# Designing a minibinder for LptE

A phenylalanine, flanked by acidic residues and an arginine, stands out on the helical surface of our target, the LPS-assembly lipoprotein LptE from Candidatus Paracaedibacteraceae.

Target: MNQLQRILILPILAYGLSSCGFSPMYCGDRSQTQAICLTVKGDGFFAYKFRRELEKQLAILPRLNNQEYKLAITLSETKAAATYAEDASITRSQITVHASYQLRHMDRAIGEFKNEVTTSYPVVATDEFITRNADQAAITRAAIALAEDVARDVNRLLRTDGKNP

Starting binder, 85 residues: MKEELKKLYEEYVKYLEEQVEELKKDIKNQKPFKYIEEAYTKVYKLLEEFVKETEDEELKDKAYEMQEDITNEMSKALDKMLKLQ

The two are predicted to dock like this:
Amino acid sequence: MNQLQRILILPILAYGLSSCGFSPMYCGDRSQTQAICLTVKGDGFFAYKFRRELEKQLAILPRLNNQEYKLAITLSETKAAATYAEDASITRSQITVHASYQLRHMDRAIGEFKNEVTTSYPVVATDEFITRNADQAAITRAAIALAEDVARDVNRLLRTDGKNP
Amino acid sequence: MKEELKKLYEEYVKYLEEQVEELKKDIKNQKPFKYIEEAYTKVYKLLEEFVKETEDEELKDKAYEMQEDITNEMSKALDKMLKLQ
């Protein structure tokens, strides 16, 4: 409906074919931490927050060897109403995020995992800020928890792979 | 032509950054809460529409960061106004 939105529609043809809703691969600092190139496929604020938290968790993993690993993660999110008021309005929303991830070295799969996290937040229909703040807090907690689980799995795989090169 | 479209996207992100900074300034200057709340909602929705329309992941990340930033600033301002701080 906004004129600025109409301006943005025209470039989609050029970018949409080359960008399929995933972050570019990024490799961490080679001098201080284990070299892990991360790719996260997923949309929305959860994926954004999860990727940033995971990058933080991976950045503190000590270097165990000089090998470079690739970590590929696919997220999928489901939202649902969790509770209703007597007038049928939603009073609580639930978010479930599924993660499927694989750690690789030179095309060899080191390990593959699946995980999920569920969180919920109150919905205050008359106050968009309160609802957005609650949603952001719930997503932030869930993204941190999932990132910690993934980093733990990666650390365990790295220690095992370091013993059996 | 491709360069011109890329410049339009980057210019729009700069506009969004300016709106975020003005909102944060209004919060720090303790402007009336109704003005701040209306400005927050307007800026948040602009950011929300931008992330839906752009395929550039770097620009999306900037927009998500701005959404997080202004929501956090609003939350801090409300916490200070509530005597429970």
């Amino acid at each position: 409906m906004n004129q600025l939105q109409r301006i943005l529609i025209l470039p989609i043809l050029a970018y949409g074919l080359s960008s399929c809703g995933f972050s570019p691969m990024y490799c961490g600092d080679r001098s201080q931490t284990q070299a892990i190139c991360l790719t996260v496929k997923g949309d929305g604020f959860f994926a954004y927050k999860f990727r940033r938290e995971l990058e933080k968790q991976l950045a503190i993993l000590p270097r165990l060897n000089n090998q470079e690993y690739k970590l590929a993660i696919t997220l999928s999110e489901t939202k649902a109403a969790a509770t209703y008021a007597e007038d049928a309005s939603i009073t609580r929303s639930q978010i479930t995020v599924h993660a499927s991830y694989q750690l690789r070295h030179m095309d060899r799969a080191i390990g593959e995992f699946k995980n999920e996290v569920t969180t919920s937040y109150p919905v205050v229909a008359t106050d968009e800020f309160i609802t957005r703040n609650a949603d952001q807090a719930a997503i932030t907690r869930a993204a941190i928890a999932l990132a910690e689980d993934v980093a733990r799995d990666v650390n365990r795989l790295l220690r095992t792979d370091g013993k059996n090169p | 032509m491709k360069e011109e479209l890329k410049k339009l996207y980057e210019e729009y992100v700069k506009y969004l950054e300016e709106q975020v900074e003005e909102l944060k300034k209004d919060i720090k200057n303790q402007k009336p809460f109704k003005y701040i709340e209306e400005a927050y909602t307007k800026v948040y929705k602009l950011l929300e529409e931008f992330v839906k329309e752009t395929e550039d992941e770097e620009l999306k990340d900037k927009a998500y960061e701005m959404q997080e930033d202004i929501t956090n600033e609003m939350s801090k301002a409300l916490d200070k106004m509530l005597k429970l701080q």

All structures and binding outcomes here come from computer prediction, not measurement. Each mutant is made from, and compared with, the best design so far: the incumbent. Residues belong to the binder unless marked as the target's.

## Mutant 1

On helix 3, Asp61 forms a salt bridge with target Arg51, both Asp61 and Glu65 lean on target Tyr48, and Ser75 grazes target Phe129 and Asn133. What do Asp61→Thr, Glu65→Tyr and Ser75→Gln do?

Prediction: Binding is far weaker, with no reliable pose. Losing Asp61's charge is one possible cause.

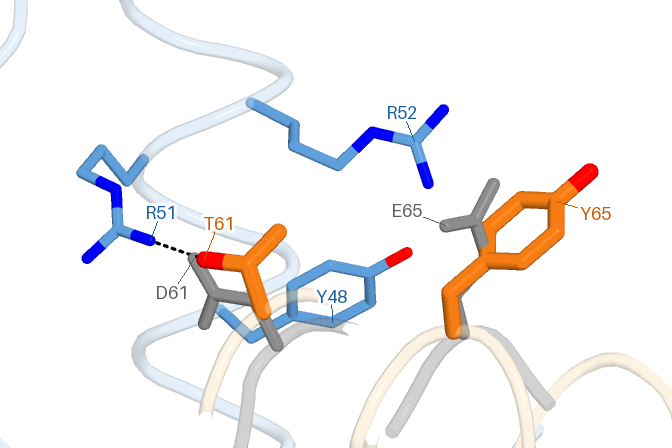
Asp61→Thr and Glu65→Tyr beside target Tyr48, Arg51 and Arg52, with old side chains gray, new ones orange and target residues blue. Here and below, any dashes link polar atoms that lie close in one sampled model; the discussion ignores those that don't recur across predictions.

## Mutant 2

Thr41 on helix 2 brushes target Glu128 and Arg132, loop residue Glu55 contacts target Tyr15, and Asp61 pairs with target Arg51. How do Thr41→His, Glu55→Thr and Asp61→Gln fare?

Prediction: The mutant ranks far lower and cannot be placed confidently. Suspicion again falls on position 61, though it has not changed alone.

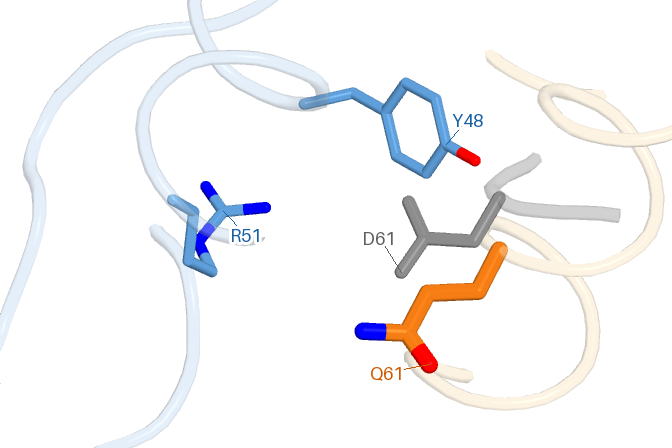
Asp61→Gln with target Tyr48 and Arg51.

## Mutant 3

Glu37 on helix 2 lies near a like charge, target Asp127. What follows from Glu37→Lys?

Prediction: The rank is essentially unchanged. Lys37 forms a salt bridge with target Asp127 and rests against target Phe129, while Glu48 pairs with target Arg132. These favorable-looking contacts earn no clear gain.

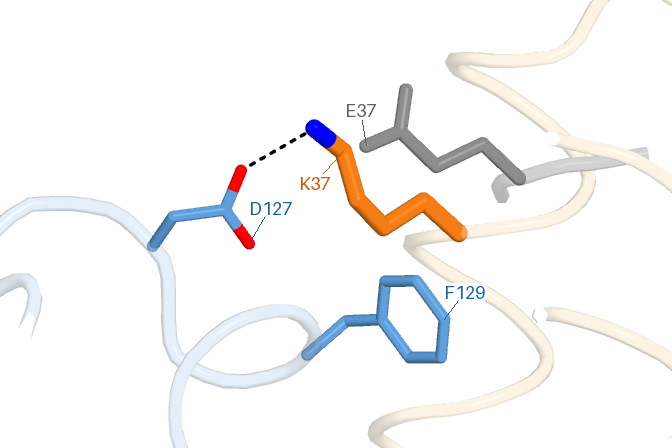
Glu37→Lys with target Asp127 and Phe129.

## Mutant 4

Tyr44 on helix 2 lies against target Arg132. On helix 3, Thr71 meets target Asn133 and Gln136, and Leu78 skims target Phe129. What about Tyr44→Glu, Thr71→Ser and Leu78→Val?

Prediction: Binding stays about level in a shifted pose. Glu44 pairs with target Arg132 and Val78 reaches target Ile130, but Ser71 retains little contact, and Tyr64 and Asn72 lose hydrogen bonds. Gains and losses may cancel.

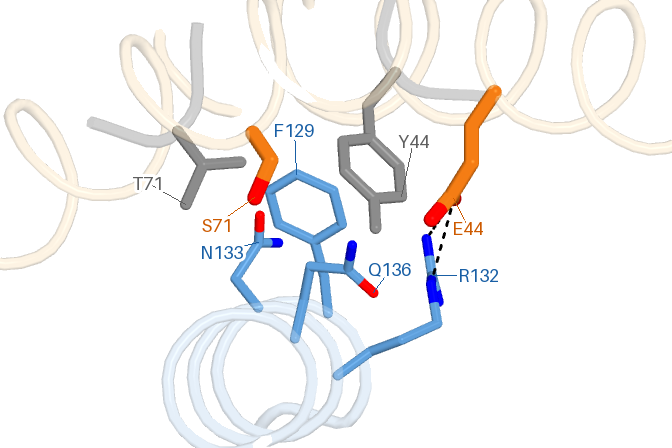
Thr71→Ser and Tyr44→Glu with target Phe129, Arg132, Asn133 and Gln136.

## Mutant 5

Glu68 on helix 3 sits against target Phe45 and Gln136 and pairs with target Lys49. How does Glu68→Trp compare?

Prediction: The mutation is expected to hurt badly, leaving no dependable pose. Tryptophan cannot form the salt bridge and may be too bulky here.

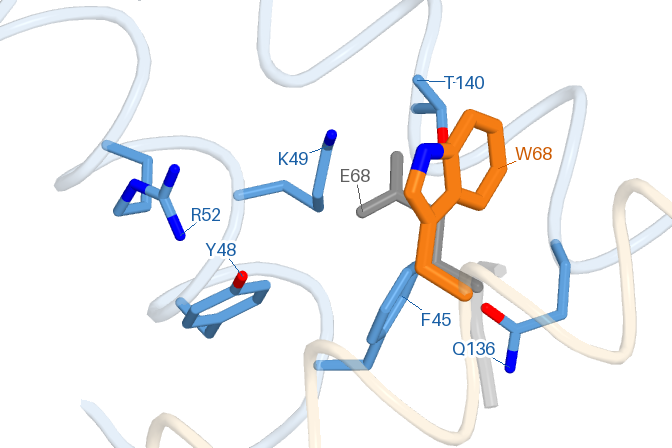
Glu68→Trp among target Phe45, Tyr48, Lys49, Arg52 and Gln136.

## Mutant 6

Leu5 and Tyr12 on helix 1 make no lasting target contact, and Glu48 on helix 2 only grazes target Arg132. What comes of Leu5→Ile, Tyr12→Asp and Glu48→Leu?

Prediction: The mutant ranks lower. Asp12 reaches target Ile7, Ile5 and Leu48 find no steady partner, and Glu68 leaves target Gln136. With other contacts gained, the cause is unclear.

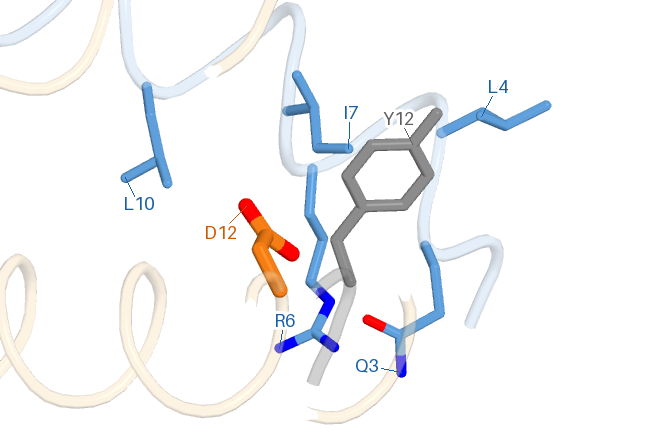
Tyr12→Asp near target Leu4, Arg6, Ile7 and Leu10.

## Mutant 7

Tyr44 contacts target Arg132, Leu46 on helix 2 has no steady target partner, and Glu65 touches target Tyr48. Where do Tyr44→His, Leu46→Met and Glu65→Pro lead?

Prediction: Binding is much weaker, and no credible pose emerges. Proline plausibly disrupts helix 3, although the other mutations may contribute.

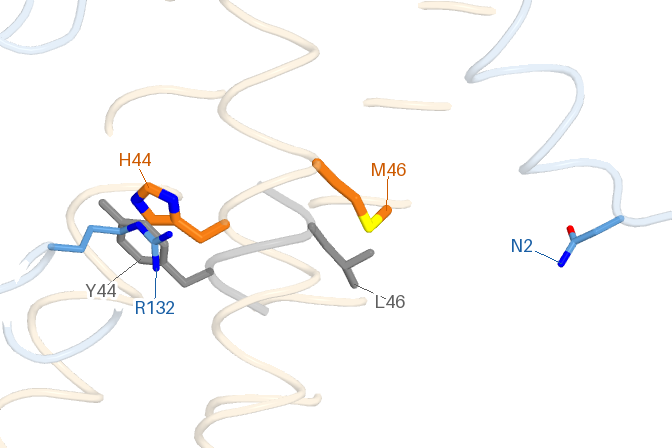
Tyr44→His and Leu46→Met with target Asn2 and Arg132.

## Mutant 8

Tyr12 lacks a steady target contact, Glu57 on helix 3 skims target Ser19, Gly21, Ser23 and Pro24, and Asp61 pairs with target Arg51. What do Tyr12→Phe, Glu57→Ala and Asp61→Gln bring?

Prediction: The mutant is predicted to bind worse. Phe12 and Ala57 offer little contact, and Gln61 keeps target Tyr48 but loses the salt bridge. That loss may outweigh Glu68's new pairing with target Arg52.

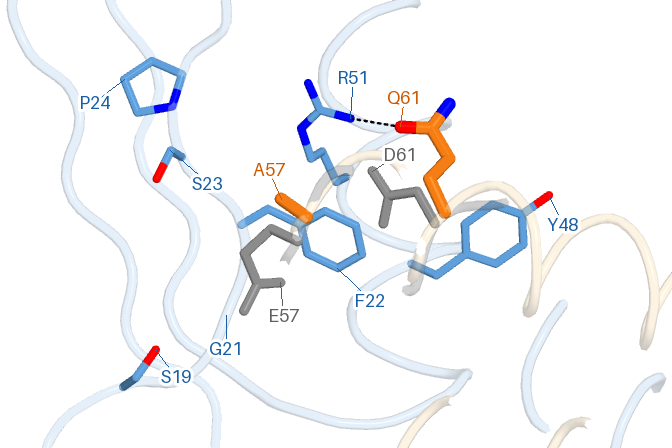
Glu57→Ala and Asp61→Gln with target Ser23, Pro24, Tyr48 and Arg51.

## Mutant 9

Glu57 lightly touches the stretch around target Ser23, Glu65 meets target Tyr48, and Glu68 pairs with target Lys49. What happens with Glu57→Asp, Glu65→Gly and Glu68→Ile?

Prediction: The combination is predicted to diminish binding sharply, and the pose becomes uncertain. Isoleucine, like tryptophan, removes the acid at 68, and glycine may loosen the helix.

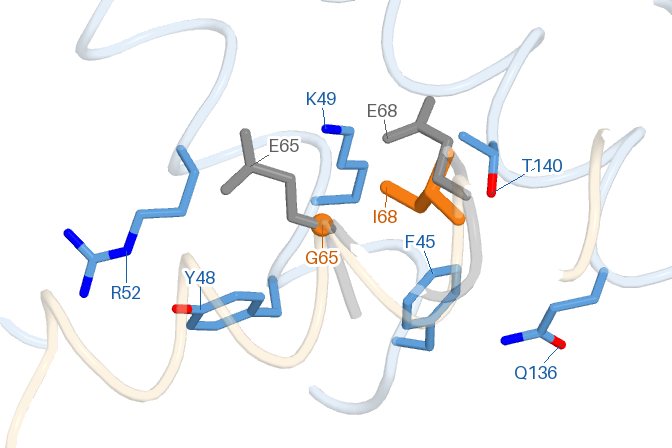
Glu68→Ile and Glu65→Gly with target Phe45, Tyr48, Lys49 and Gln136.

## Mutant 10

Leu46 holds no steady target contact, Glu57 brushes the region of target Ser23, and Leu78 grazes target Phe129. How do Leu46→Ile, Glu57→Asp and Leu78→Ala rank?

Prediction: They roughly tie with the incumbent. Asp57 settles against target Phe22, while Ile46 and Ala78 remain peripheral. This suggests Asp57 is not the main problem in mutant 9.

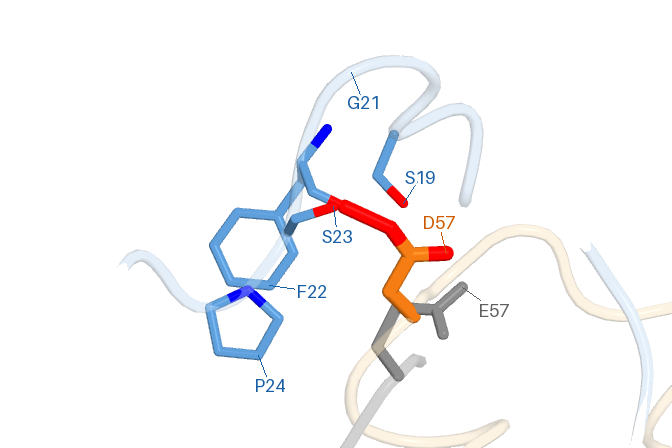
Glu57→Asp along target Ser19, Gly21, Phe22, Ser23 and Pro24.

## Mutant 11

Asp61 rests on target Tyr48 and pairs with target Arg51. What does Asp61→His do alone?

Prediction: It ranks far lower, with no trustworthy pose. Histidine, threonine and glutamine all lack the negative charge and all appear in lower-ranking mutants, which points to the salt bridge.

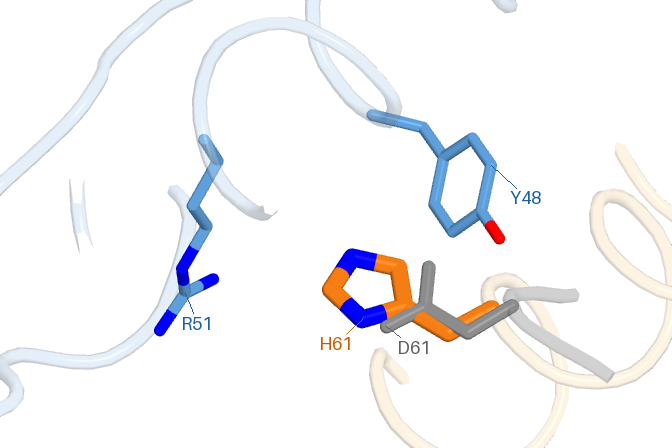
Asp61→His with target Tyr48 and Arg51.

## Mutant 12

Leu5 has no lasting target partner, Tyr40 on helix 2 lies against target Phe129 and Arg132, and Glu65 contacts target Tyr48. What results from Leu5→His, Tyr40→Asp and Glu65→Asp?

Prediction: Binding is weaker, and the pose moves. Asp40 pairs with target Arg132, and Asp65 bonds to target Tyr48 and Arg52, while His5 stays unengaged. Glu68 and Asn72 lose target Gln136. The new salt bridges may not repay those losses and the missing ring.

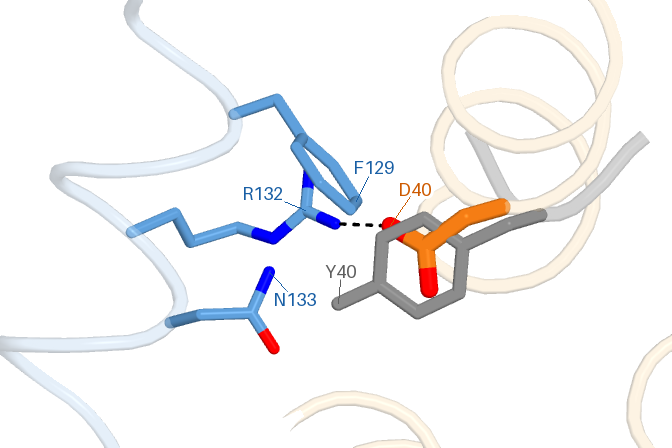
Tyr40→Asp with target Phe129, Arg132 and Asn133.

## Mutant 13

Tyr40 contacts target Phe129 and Arg132, Lys45 on helix 2 grazes target Glu128 and Arg132, and Glu57 skims target Ser23 and its neighbors. What of Tyr40→Trp, Lys45→Arg and Glu57→Leu?

Prediction: The mutant ranks higher and becomes the incumbent. In a shifted pose, Trp40 spans target Glu128, Phe129 and Arg132, Arg45 pairs with target Glu128, and Leu57 nestles against target Pro24 and Arg51. Glu48 also pairs with target Arg132. Broader packing and matched charges probably help, but no single mutation can be credited.

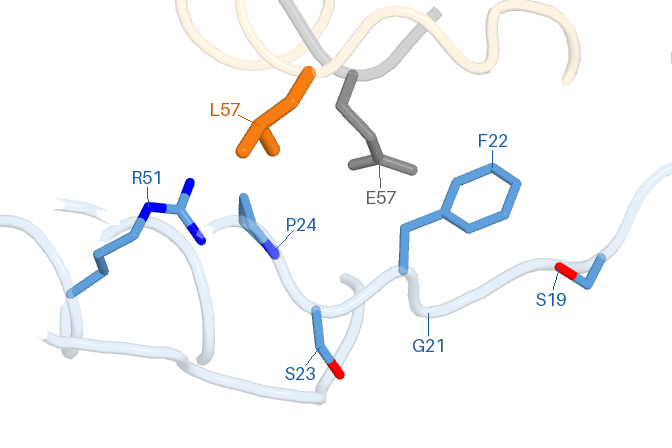
Glu57→Leu with target Phe22, Ser23, Pro24 and Arg51.

## Mutant 14

Glu37 faces target Asp127, Thr41 brushes target Glu128, and Ser75 grazes target Phe129 and Asn133. How do Glu37→Lys, Thr41→Ser and Ser75→Ala perform?

Prediction: Together they are predicted to boost binding, and all are kept. Lys37 pairs with target Asp127 and touches target Phe129, Ser41 hydrogen-bonds to target Glu128, and Ala75 stays marginal. Glu37→Lys makes little difference in mutant 3, so the gain may depend on its companions or the new background.

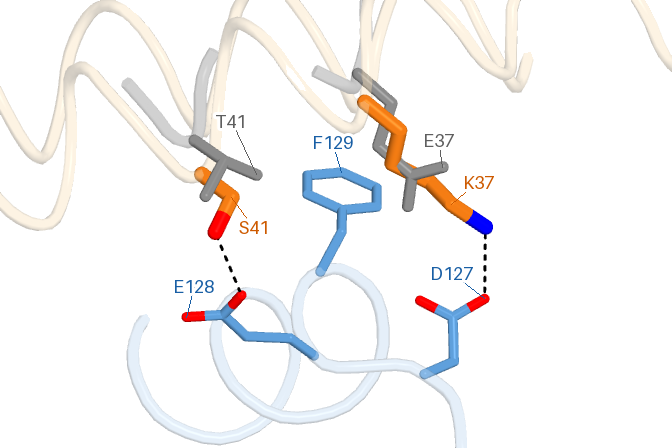
Glu37→Lys and Thr41→Ser with target Asp127, Glu128 and Phe129.

## Mutant 15

Ile36 on helix 2 makes no steady target contact. What is the effect of Ile36→Leu?

Prediction: The mutation is expected to help, and it carries forward. Leu36 finds no target partner either, but Phe33 now meets target Phe129 and Leu57 meets target Ser23. The effect seems indirect, perhaps through better packing within the binder.

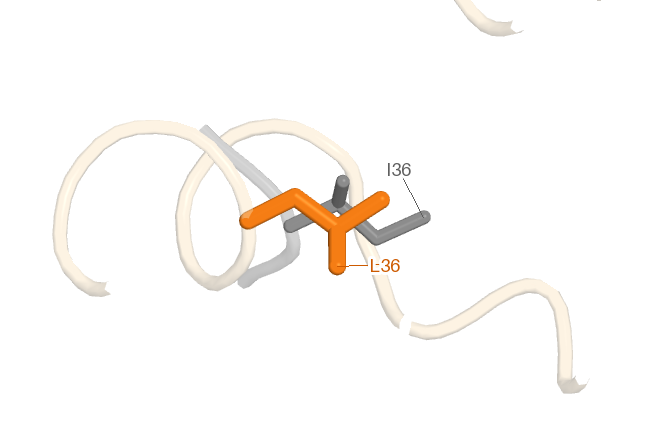
Ile36→Leu, with no target residue near enough to draw.

## Mutant 16

Leu5 on helix 1 now just brushes target Ile12. What does Leu5→Trp do?

Prediction: Binding is about the same, so the incumbent stays. Trp5 lies against target Leu10 and Pro11, but added contact here apparently counts for little.

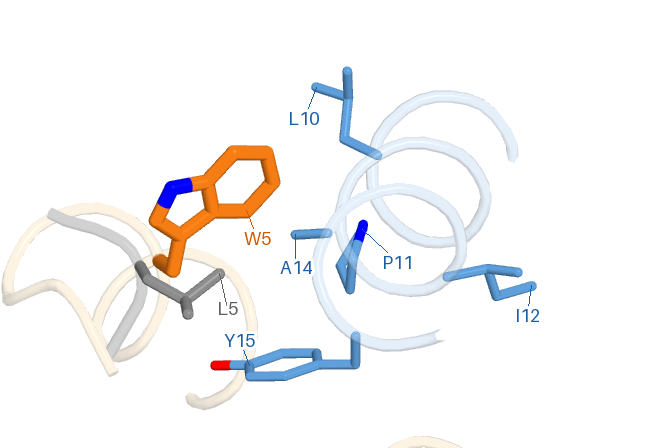
Leu5→Trp with target Leu10, Pro11, Ile12, Ala14 and Tyr15.

## What the predictions favor

Mutant 15 is the best overall, ranking far higher than the start, with a confidently predicted interface. It carries Ile36→Leu, Glu37→Lys, Tyr40→Trp, Thr41→Ser, Lys45→Arg, Glu57→Leu and Ser75→Ala.

Final binder: MKEELKKLYEEYVKYLEEQVEELKKDIKNQKPFKYLKEAWSKVYRLLEEFVKETEDLELKDKAYEMQEDITNEMAKALDKMLKLQ

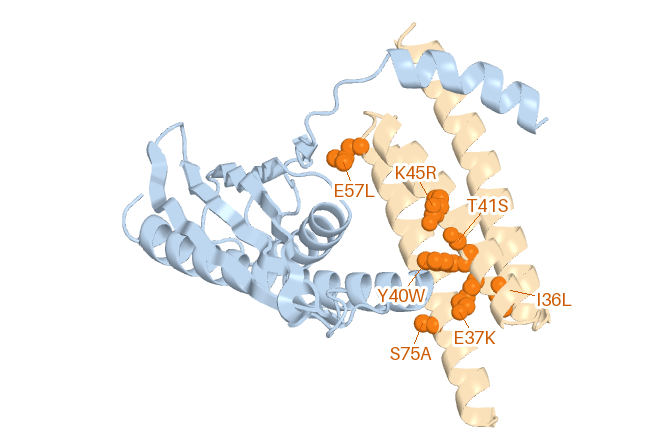
The final complex, with the target pale blue, the binder pale orange and mutated side chains as orange spheres.

On helix 3, the predictions favor acids at 61 and 68, facing target Arg51 and Lys49. Around them, the best design has Leu57 against target Ser23 and Arg51, Lys60 paired with target Asp43, Tyr64 against target Gly44, Phe45 and Tyr48, and polar Thr71 and Asn72 at target Gln136.

On helix 2, they favor a combination: a large aromatic at 40 joining Phe33 on target Phe129, positive side chains at 37 and 45 for target Asp127 and Glu128, and a small hydrogen-bonding residue at 41. Tyr44 and Glu48 meet target Arg132, and leucine is preferred to isoleucine at 36.

Avoid removing the acids at 61 and 68. On less direct evidence, also avoid proline or glycine at 65 and a small acid in place of the ring at 40.